# Reading substitutions in a minibinder against the S-protein homolog

The target was the S-protein homolog from Turnera subulata.

Target sequence: MNFFINHRSLLSLLALSLLLFTTTCSAKLLRVTMFNGRLRTAAMTVHCKSKINDLGPRKLKPAEEFQFEAEASTLYSCEFWLNEEESHLFDIYKPSRDKCATLGCNDNYFFWVLKQDGPCFMKWVNRDYQQICYPWN

Starting minibinder sequence: SAEEFRDKAIKLYDKALKKAEKTVSPENIEKGKKKIEELRKGLDELIKLKDPEERKELGKELESLIRQLAKLGVFEPEVFFKAIRINEIIVNSN

Folding the sequences together gives this model.
Amino acid sequence: MNFFINHRSLLSLLALSLLLFTTTCSAKLLRVTMFNGRLRTAAMTVHCKSKINDLGPRKLKPAEEFQFEAEASTLYSCEFWLNEEESHLFDIYKPSRDKCATLGCNDNYFFWVLKQDGPCFMKWVNRDYQQICYPWN
Amino acid sequence: SAEEFRDKAIKLYDKALKKAEKTVSPENIEKGKKKIEELRKGLDELIKLKDPEERKELGKELESLIRQLAKLGVFEPEVFFKAIRINEIIVNSN
Repeated sequence: MNFFINHRSLLSLLALSLLLFTTTCSAKLLRVTMFNGRLRTAAMTVHCKSKINDLGPRKLKPAEEFQFEAEASTLYSCEFWLNEEESHLFDIYKPSRDKCATLGCNDNYFFWVLKQDGPCFMKWVNRDYQQICYPWN
Repeated sequence: SAEEFRDKAIKLYDKALKKAEKTVSPENIEKGKKKIEELRKGLDELIKLKDPEERKELGKELESLIRQLAKLGVFEPEVFFKAIRINEIIVNSN
């Protein structure tokens, strides 16, 4: 026996642990949702990634969604496969474009309806909605 | 199918109502329950209509109910966006 953690050493370890714990950043996370709103058809595959996070491919049936959390400074780009022969790349979250003050995402969320001609961002303004649609390519 | 999308919409409405009961006034919850029942009946009618113009007109009436539910606070914005788009999918499914 063996273990001497004297009172000062124990307090120092606890203080260091508390200091490390309190320096854990509480980063603001944004919720990003993509909803497959294509008419008539058809599943699509969405594959989103940042420089360090690959979220993997997700197959979305009509009226299904994929949701993830992003740090406000992190770009996420997705490849959208409308079928096996047609795909498009779109930055689903882009910090320089996607600002809550501009888009009206008051609850730190971004909601996209994926349509045949491109993704449409949905925002809530004065008890109504508006959409900002971005054509594919 | 149109029935599958109707069922998805009804599940969405039920979830939204259950969540709204925690934060929305009892008066608006009761109004919301009545409007959701009107929505369910309207969706059942919509999936049976074959004429595109009749479907479009009923679709507008159902959209109005969905907007009223959002105004009551029963449909949060995310629910509203889904409900509106599912309604459009059903209108255009034939």

All structures and binding outcomes described here were computed, and none was measured.

## 1. A70V and K82E

The first variant combined A70V in binder helix 3 with K82E in helix 4, and it ranked far worse than the starting design. It had no reliable pose, so only the old contacts offered clues. A70 had rested against target W124, while K82 had lain against target F35 and F111 and formed a salt bridge with target E65. Glutamate at 82 would turn that attraction into repulsion, and valine might have crowded the tryptophan. Either could have contributed.

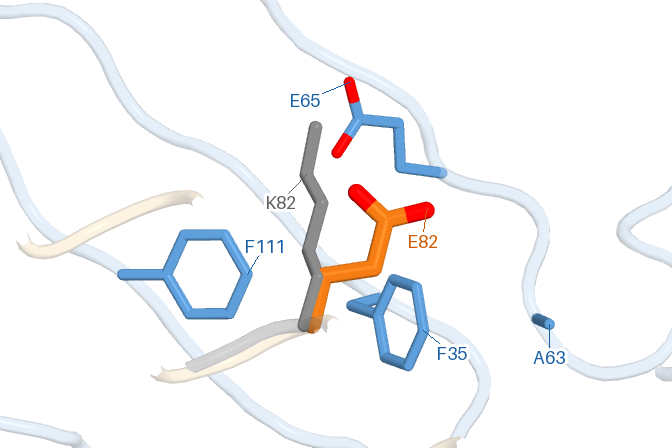
K82E laid onto the earlier pose near target F35, E65 and F111, with the old side chain gray, the new one orange and target residues blue. The close-ups each come from a single predicted structure, whose polar contacts are dashed; the text follows the consensus of the predictions, so the two can differ.

## 2. P77I and I84E

Two helix 4 substitutions, P77I and I84E, gave a large predicted loss and no trustworthy pose. P77 had touched target W124, and I84 target Y129. Isoleucine might have fitted poorly where the compact proline ring sat, while glutamate put a charge in place of a hydrophobic contact.

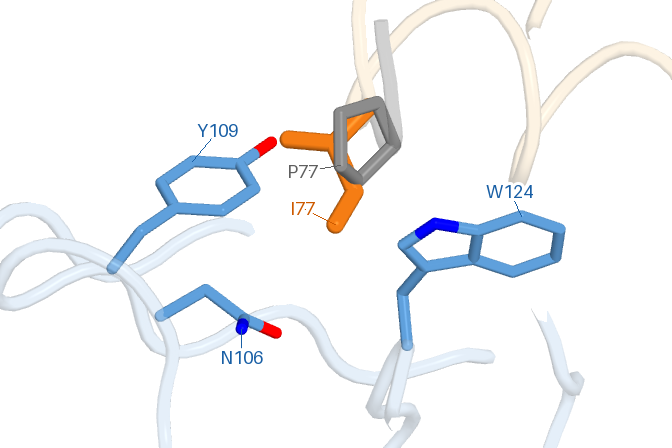
P77I with target N106, Y109 and W124.

## 3. K82M and I84F

K82M with I84F was expected to hurt greatly, and the complex could not be modelled with confidence. Methionine kept a long chain suited to target F35 and F111 but could not pair with target E65. Phenylalanine kept position 84 hydrophobic but brought a bulkier shape beside target Y129. Hydrophobicity alone was apparently insufficient at one or both positions.

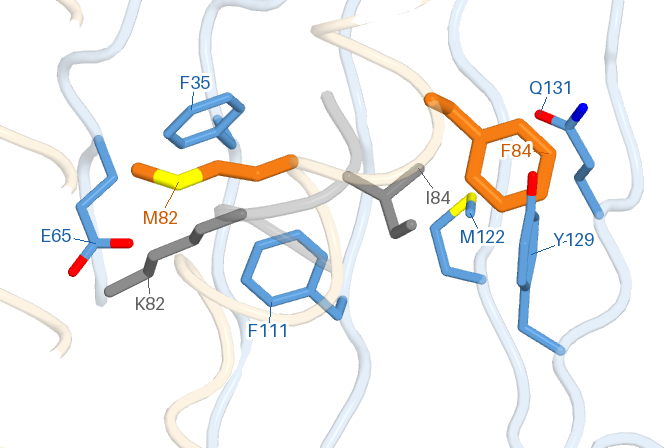
I84F and K82M laid onto the earlier pose near target F35, E65, F111 and Y129.

## 4. Q68E

Q68E, alone in helix 3, ranked better and became the incumbent. Neither glutamine nor glutamate made a lasting contact with the target, so the contacts did not explain the gain. The added charge might have acted at a distance or within the binder itself.

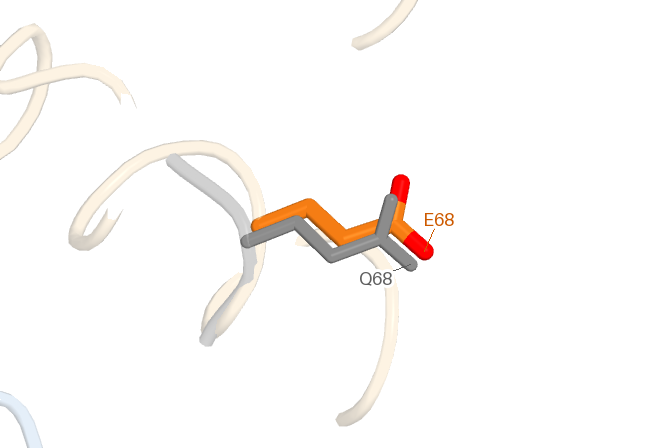
Q68E, with no target residue close enough to be drawn.

## 5. K15E and R55K

Pairing K15E in helix 1 with R55K in helix 3 left the ranking essentially unchanged. Neither position touched the target consistently, before or after, which plausibly explained why even a charge reversal was tolerated. The incumbent stayed, carrying only Q68E.

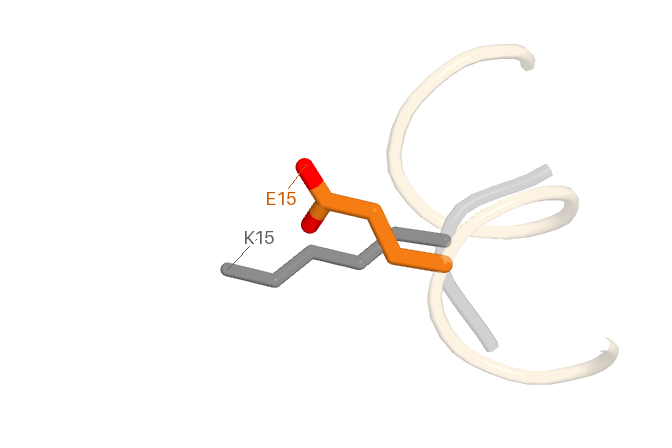
K15E, with no target residue near enough to show.

## 6. K8F and K15E

K8F and K15E, both in helix 1, brought a predicted gain. K8 had touched target A63, whereas F8 reached both A63 and P62, a small nonpolar patch that could suit a flat ring. E15 again made no steady contact. Elsewhere, binder F5 lost target A63, binder A70 lost target W124, and binder N92 lost target L39.

K8F was the likelier contributor, given the neutral result of the previous variant containing K15E, but it was never tested alone. Both substitutions joined Q68E in the new incumbent.

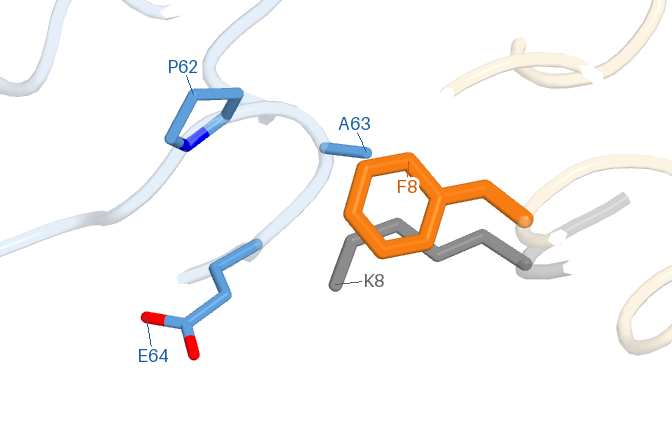
K8F beside target P62, A63 and E64.

## 7. K82W and R85V

With K82W and R85V in helix 4, the design ranked far worse and lacked a dependable pose. Tryptophan removed the salt bridge to target E65 and might have crowded target F35 and F111. R85 had stretched across target F35, G37, V113 and K115 and donated a hydrogen bond to the G37 backbone, which valine's side chain could not do. The effects were inseparable, although every variant that replaced K82 had now fared badly.

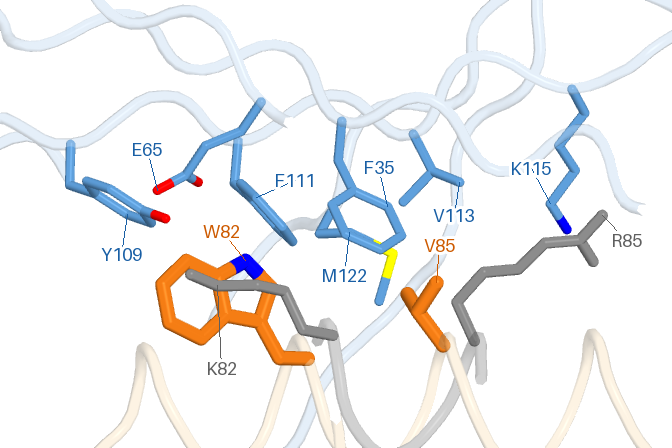
R85V and K82W among target F35, E65, F111, V113 and K115.

## 8. F5G and I89V

A predicted loss followed F5G in helix 1 and I89V in helix 4. Glycine gave up the contact F5 had made with target P62, and it also tends to destabilize helices. The shorter V89 kept target L39 but no longer reached G37. Binder F8 picked up target L39, but binder I86 lost target F35, and binder E78 came close to the like-charged target E65. Trimming nonpolar side chains probably loosened the fit, and the incumbent stayed.

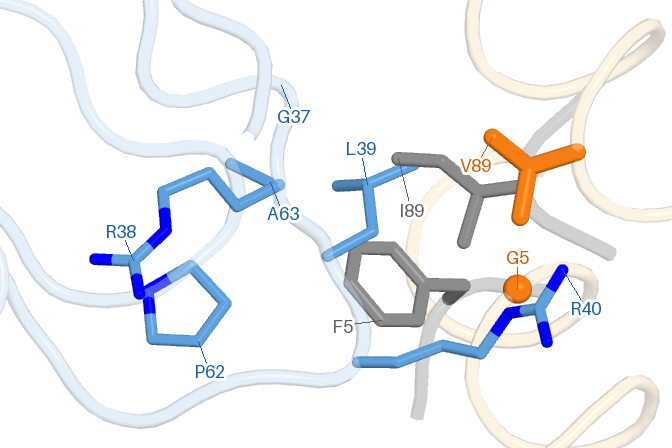
I89V and F5G near target G37, L39, P62 and A63.

## 9. E78V and I84K

The helix 4 pair E78V and I84K was expected to hurt severely, and no convincing pose emerged. E78 had formed a salt bridge with target R31 while lying against target Y109 and F111. Valine offered neither that charge nor that reach. Lysine, meanwhile, introduced a charge where I84 had met target Y129. Both were plausible causes.

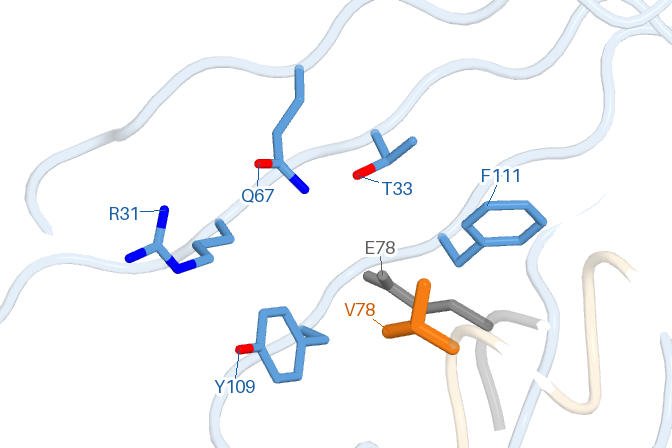
E78V with target R31, Y109 and F111.

## 10. K71R and E78L

K71R in helix 3 and E78L in helix 4 together ranked far worse. K71 had only grazed target R127, and R71 settled against it, bringing two positive groups together. L78 retained target F111 but lost Y109 and the salt bridge to R31. Suspicion again fell on the missing acid, though the arginine could have contributed.

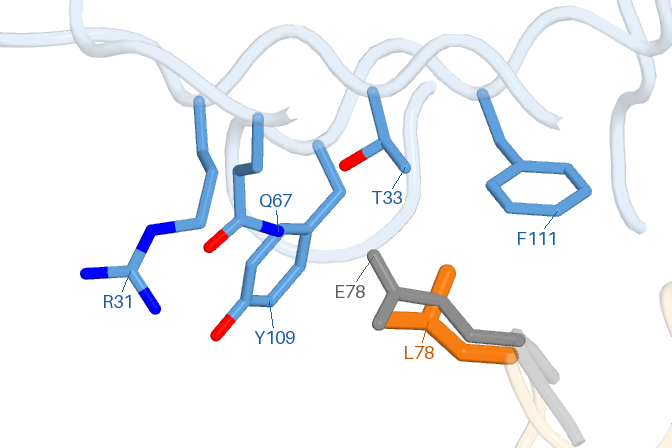
E78L near target R31, Y109 and F111.

## 11. E78Y

On its own, E78Y produced a large predicted loss. Tyrosine touched target Y109 but gave up F111 and the salt bridge with R31. This variant isolated position 78, where an aromatic ring could not stand in for glutamate despite the aromatic neighbors. Pairing with target R31 was the likeliest requirement, consistent with the valine and leucine variants.

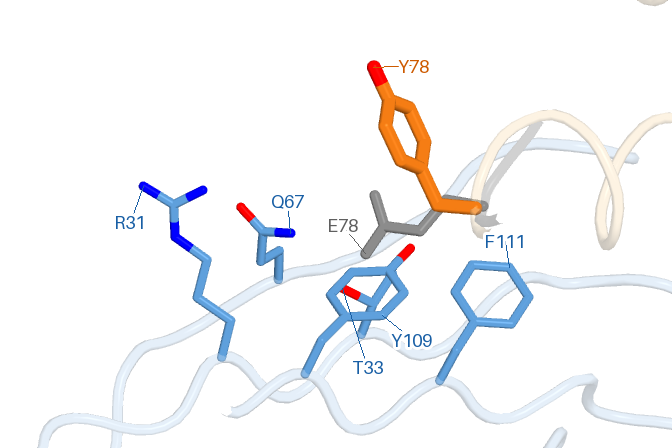
E78Y beside target R31, Y109 and F111.

## 12. F5R and E78L

Combining F5R with E78L ranked far below the incumbent and left the pose uncertain. Arginine replaced the ring that had rested on target P62, and leucine again removed the charged partner of target R31. The result fitted the pattern at 78 but revealed little about position 5 separately.

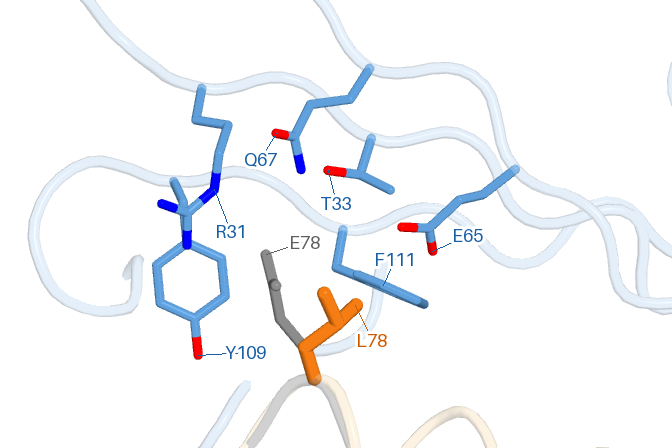
E78L laid onto the earlier pose near target R31, Y109 and F111.

## 13. F81D and I86F

F81D and I86F, both in helix 4, gave a large predicted loss with no credible pose. F81 had nestled among target F111, M122, W124 and Y129. Aspartate would leave much of that hydrophobic site empty and place a charge in it. I86 had touched target F35, where a larger ring might also have been awkward.

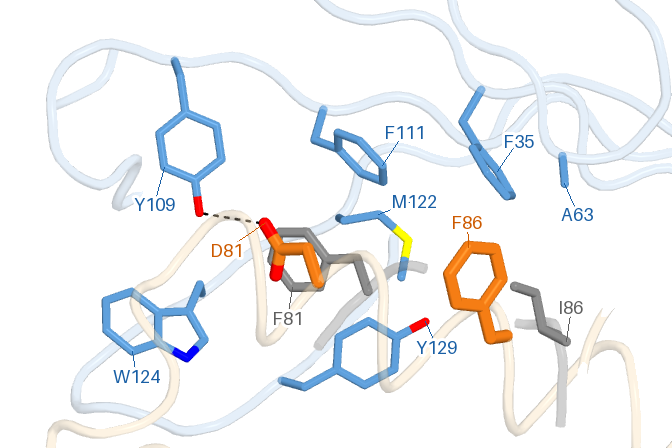
F81D and I86F with target F35, F111, M122, W124 and Y129.

## 14. E4Y and F81S

The variant carrying E4Y in helix 1 and F81S in helix 4 ranked far worse. Y4 kept the contact E4 had made with target T41, added target P62 and hydrogen-bonded to its backbone. S81 still touched target F111 and M122 but lost W124 and Y129. Binder F8 also lost target P62, and binder E78 approached the negative target E65. As with aspartate, removing the ring at 81 probably cost the most, and the new helix 1 contacts did not rescue the design.

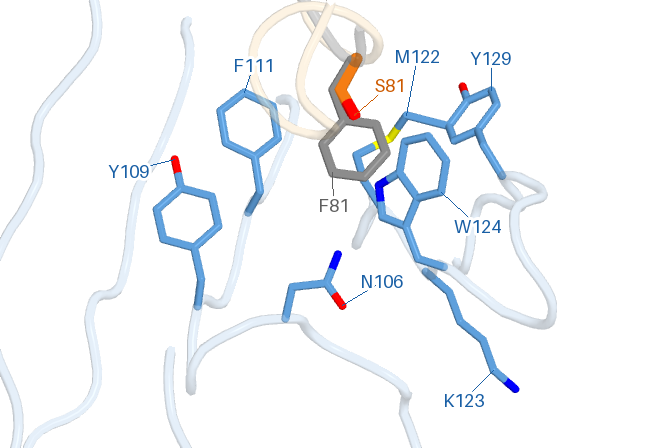
F81S among target F111, M122, W124 and Y129.

## 15. R67N and R85F

R67N in helix 3 with R85F in helix 4 was expected to hurt substantially. N67 lost the salt bridge to target D128 and merely brushed target R127. F85 still covered target F35, G37, V113 and K115. It shed both the hydrogen bond to G37 and the like-charge encounter with K115.

Binder F5 regained target A63 and binder E88 hydrogen-bonded to target Q131, but binder F8, F81 and I86 lost target P62, Y129 and F35, respectively. The broken salt bridge or a shift caused by the rigid ring could each have been responsible.

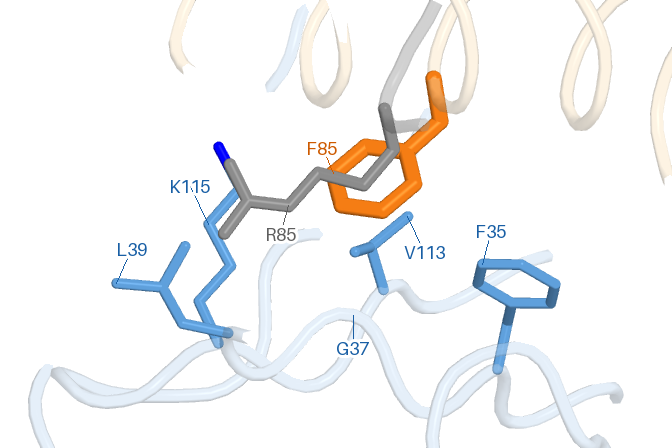
R85F near target F35, G37, V113 and K115.

## 16. F8H and R85I

F8H in helix 1 and R85I in helix 4 yielded a predicted gain and were carried forward. H8 kept target A63 but let go of P62. I85 lay against target F35 and V113, giving up the G37 contacts and no longer holding a positive charge near target K115. Binder F5 regained target A63, binder A70 formed a backbone hydrogen bond with target R127, and binder F80 reached target D128.

Isoleucine plausibly suited the nonpolar patch while relieving repulsion. Valine and phenylalanine would also have removed the charge, but their shapes differed and their variants each lost a salt bridge elsewhere. Neither substitution here could be credited alone.

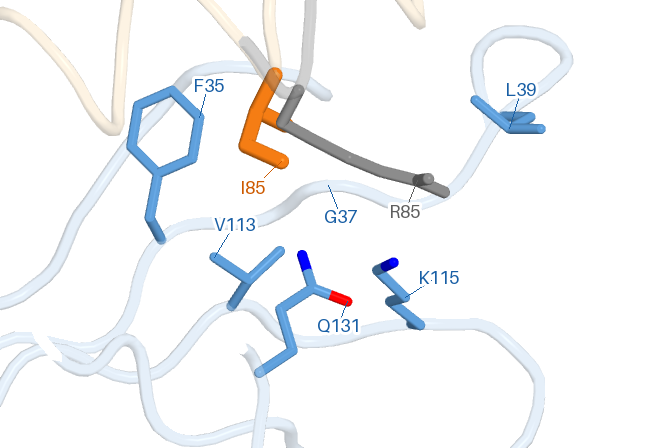
R85I with target F35, G37, V113 and K115.

## The final design and what the target wanted

The last variant was the best overall. It carried K8H, K15E, Q68E and R85I relative to the start, ranked far better than that design, and had a confidently predicted interface.

Final sequence: SAEEFRDHAIKLYDEALKKAEKTVSPENIEKGKKKIEELRKGLDELIKLKDPEERKELGKELESLIRELAKLGVFEPEVFFKAIIINEIIVNSN

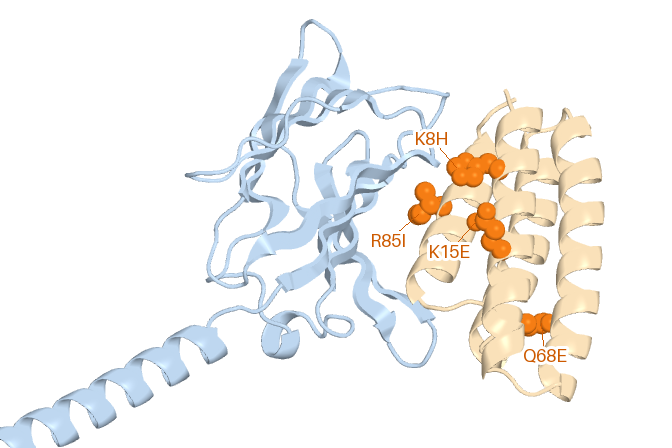
The final complex, with the target pale blue, the binder pale orange and side chains differing from the start as orange spheres.

The predictions favored a hydrophobic face on binder helix 4 laid across the target's strands. At its center, a large aromatic at 81 met target F111, M122, W124 and Y129. Binder P77 and F80 added to the contact with target W124, and I84 to that with Y129. Medium aliphatic side chains at 85 and 86 covered target F35, with I85 also reaching V113.

Around that face, the predictions favored complementary charges: binder E78 for target R31, binder K82 for target E65, and binder R67 for target D128. The evidence was strongest at 78, since the other two were changed only in pairs. On helix 1, the favored design kept F5 and a ring at 8 against the target's P62 and A63 patch. Glutamate at 68 was expected to help without any steady contact.

The predictions argued against trading these salt bridges for hydrophobic bulk, putting small polar or charged residues at 81, and trimming 5 and 89 together. Charged or bulkier residues at 84 also appeared only in poorly ranked variants, though always alongside another substitution.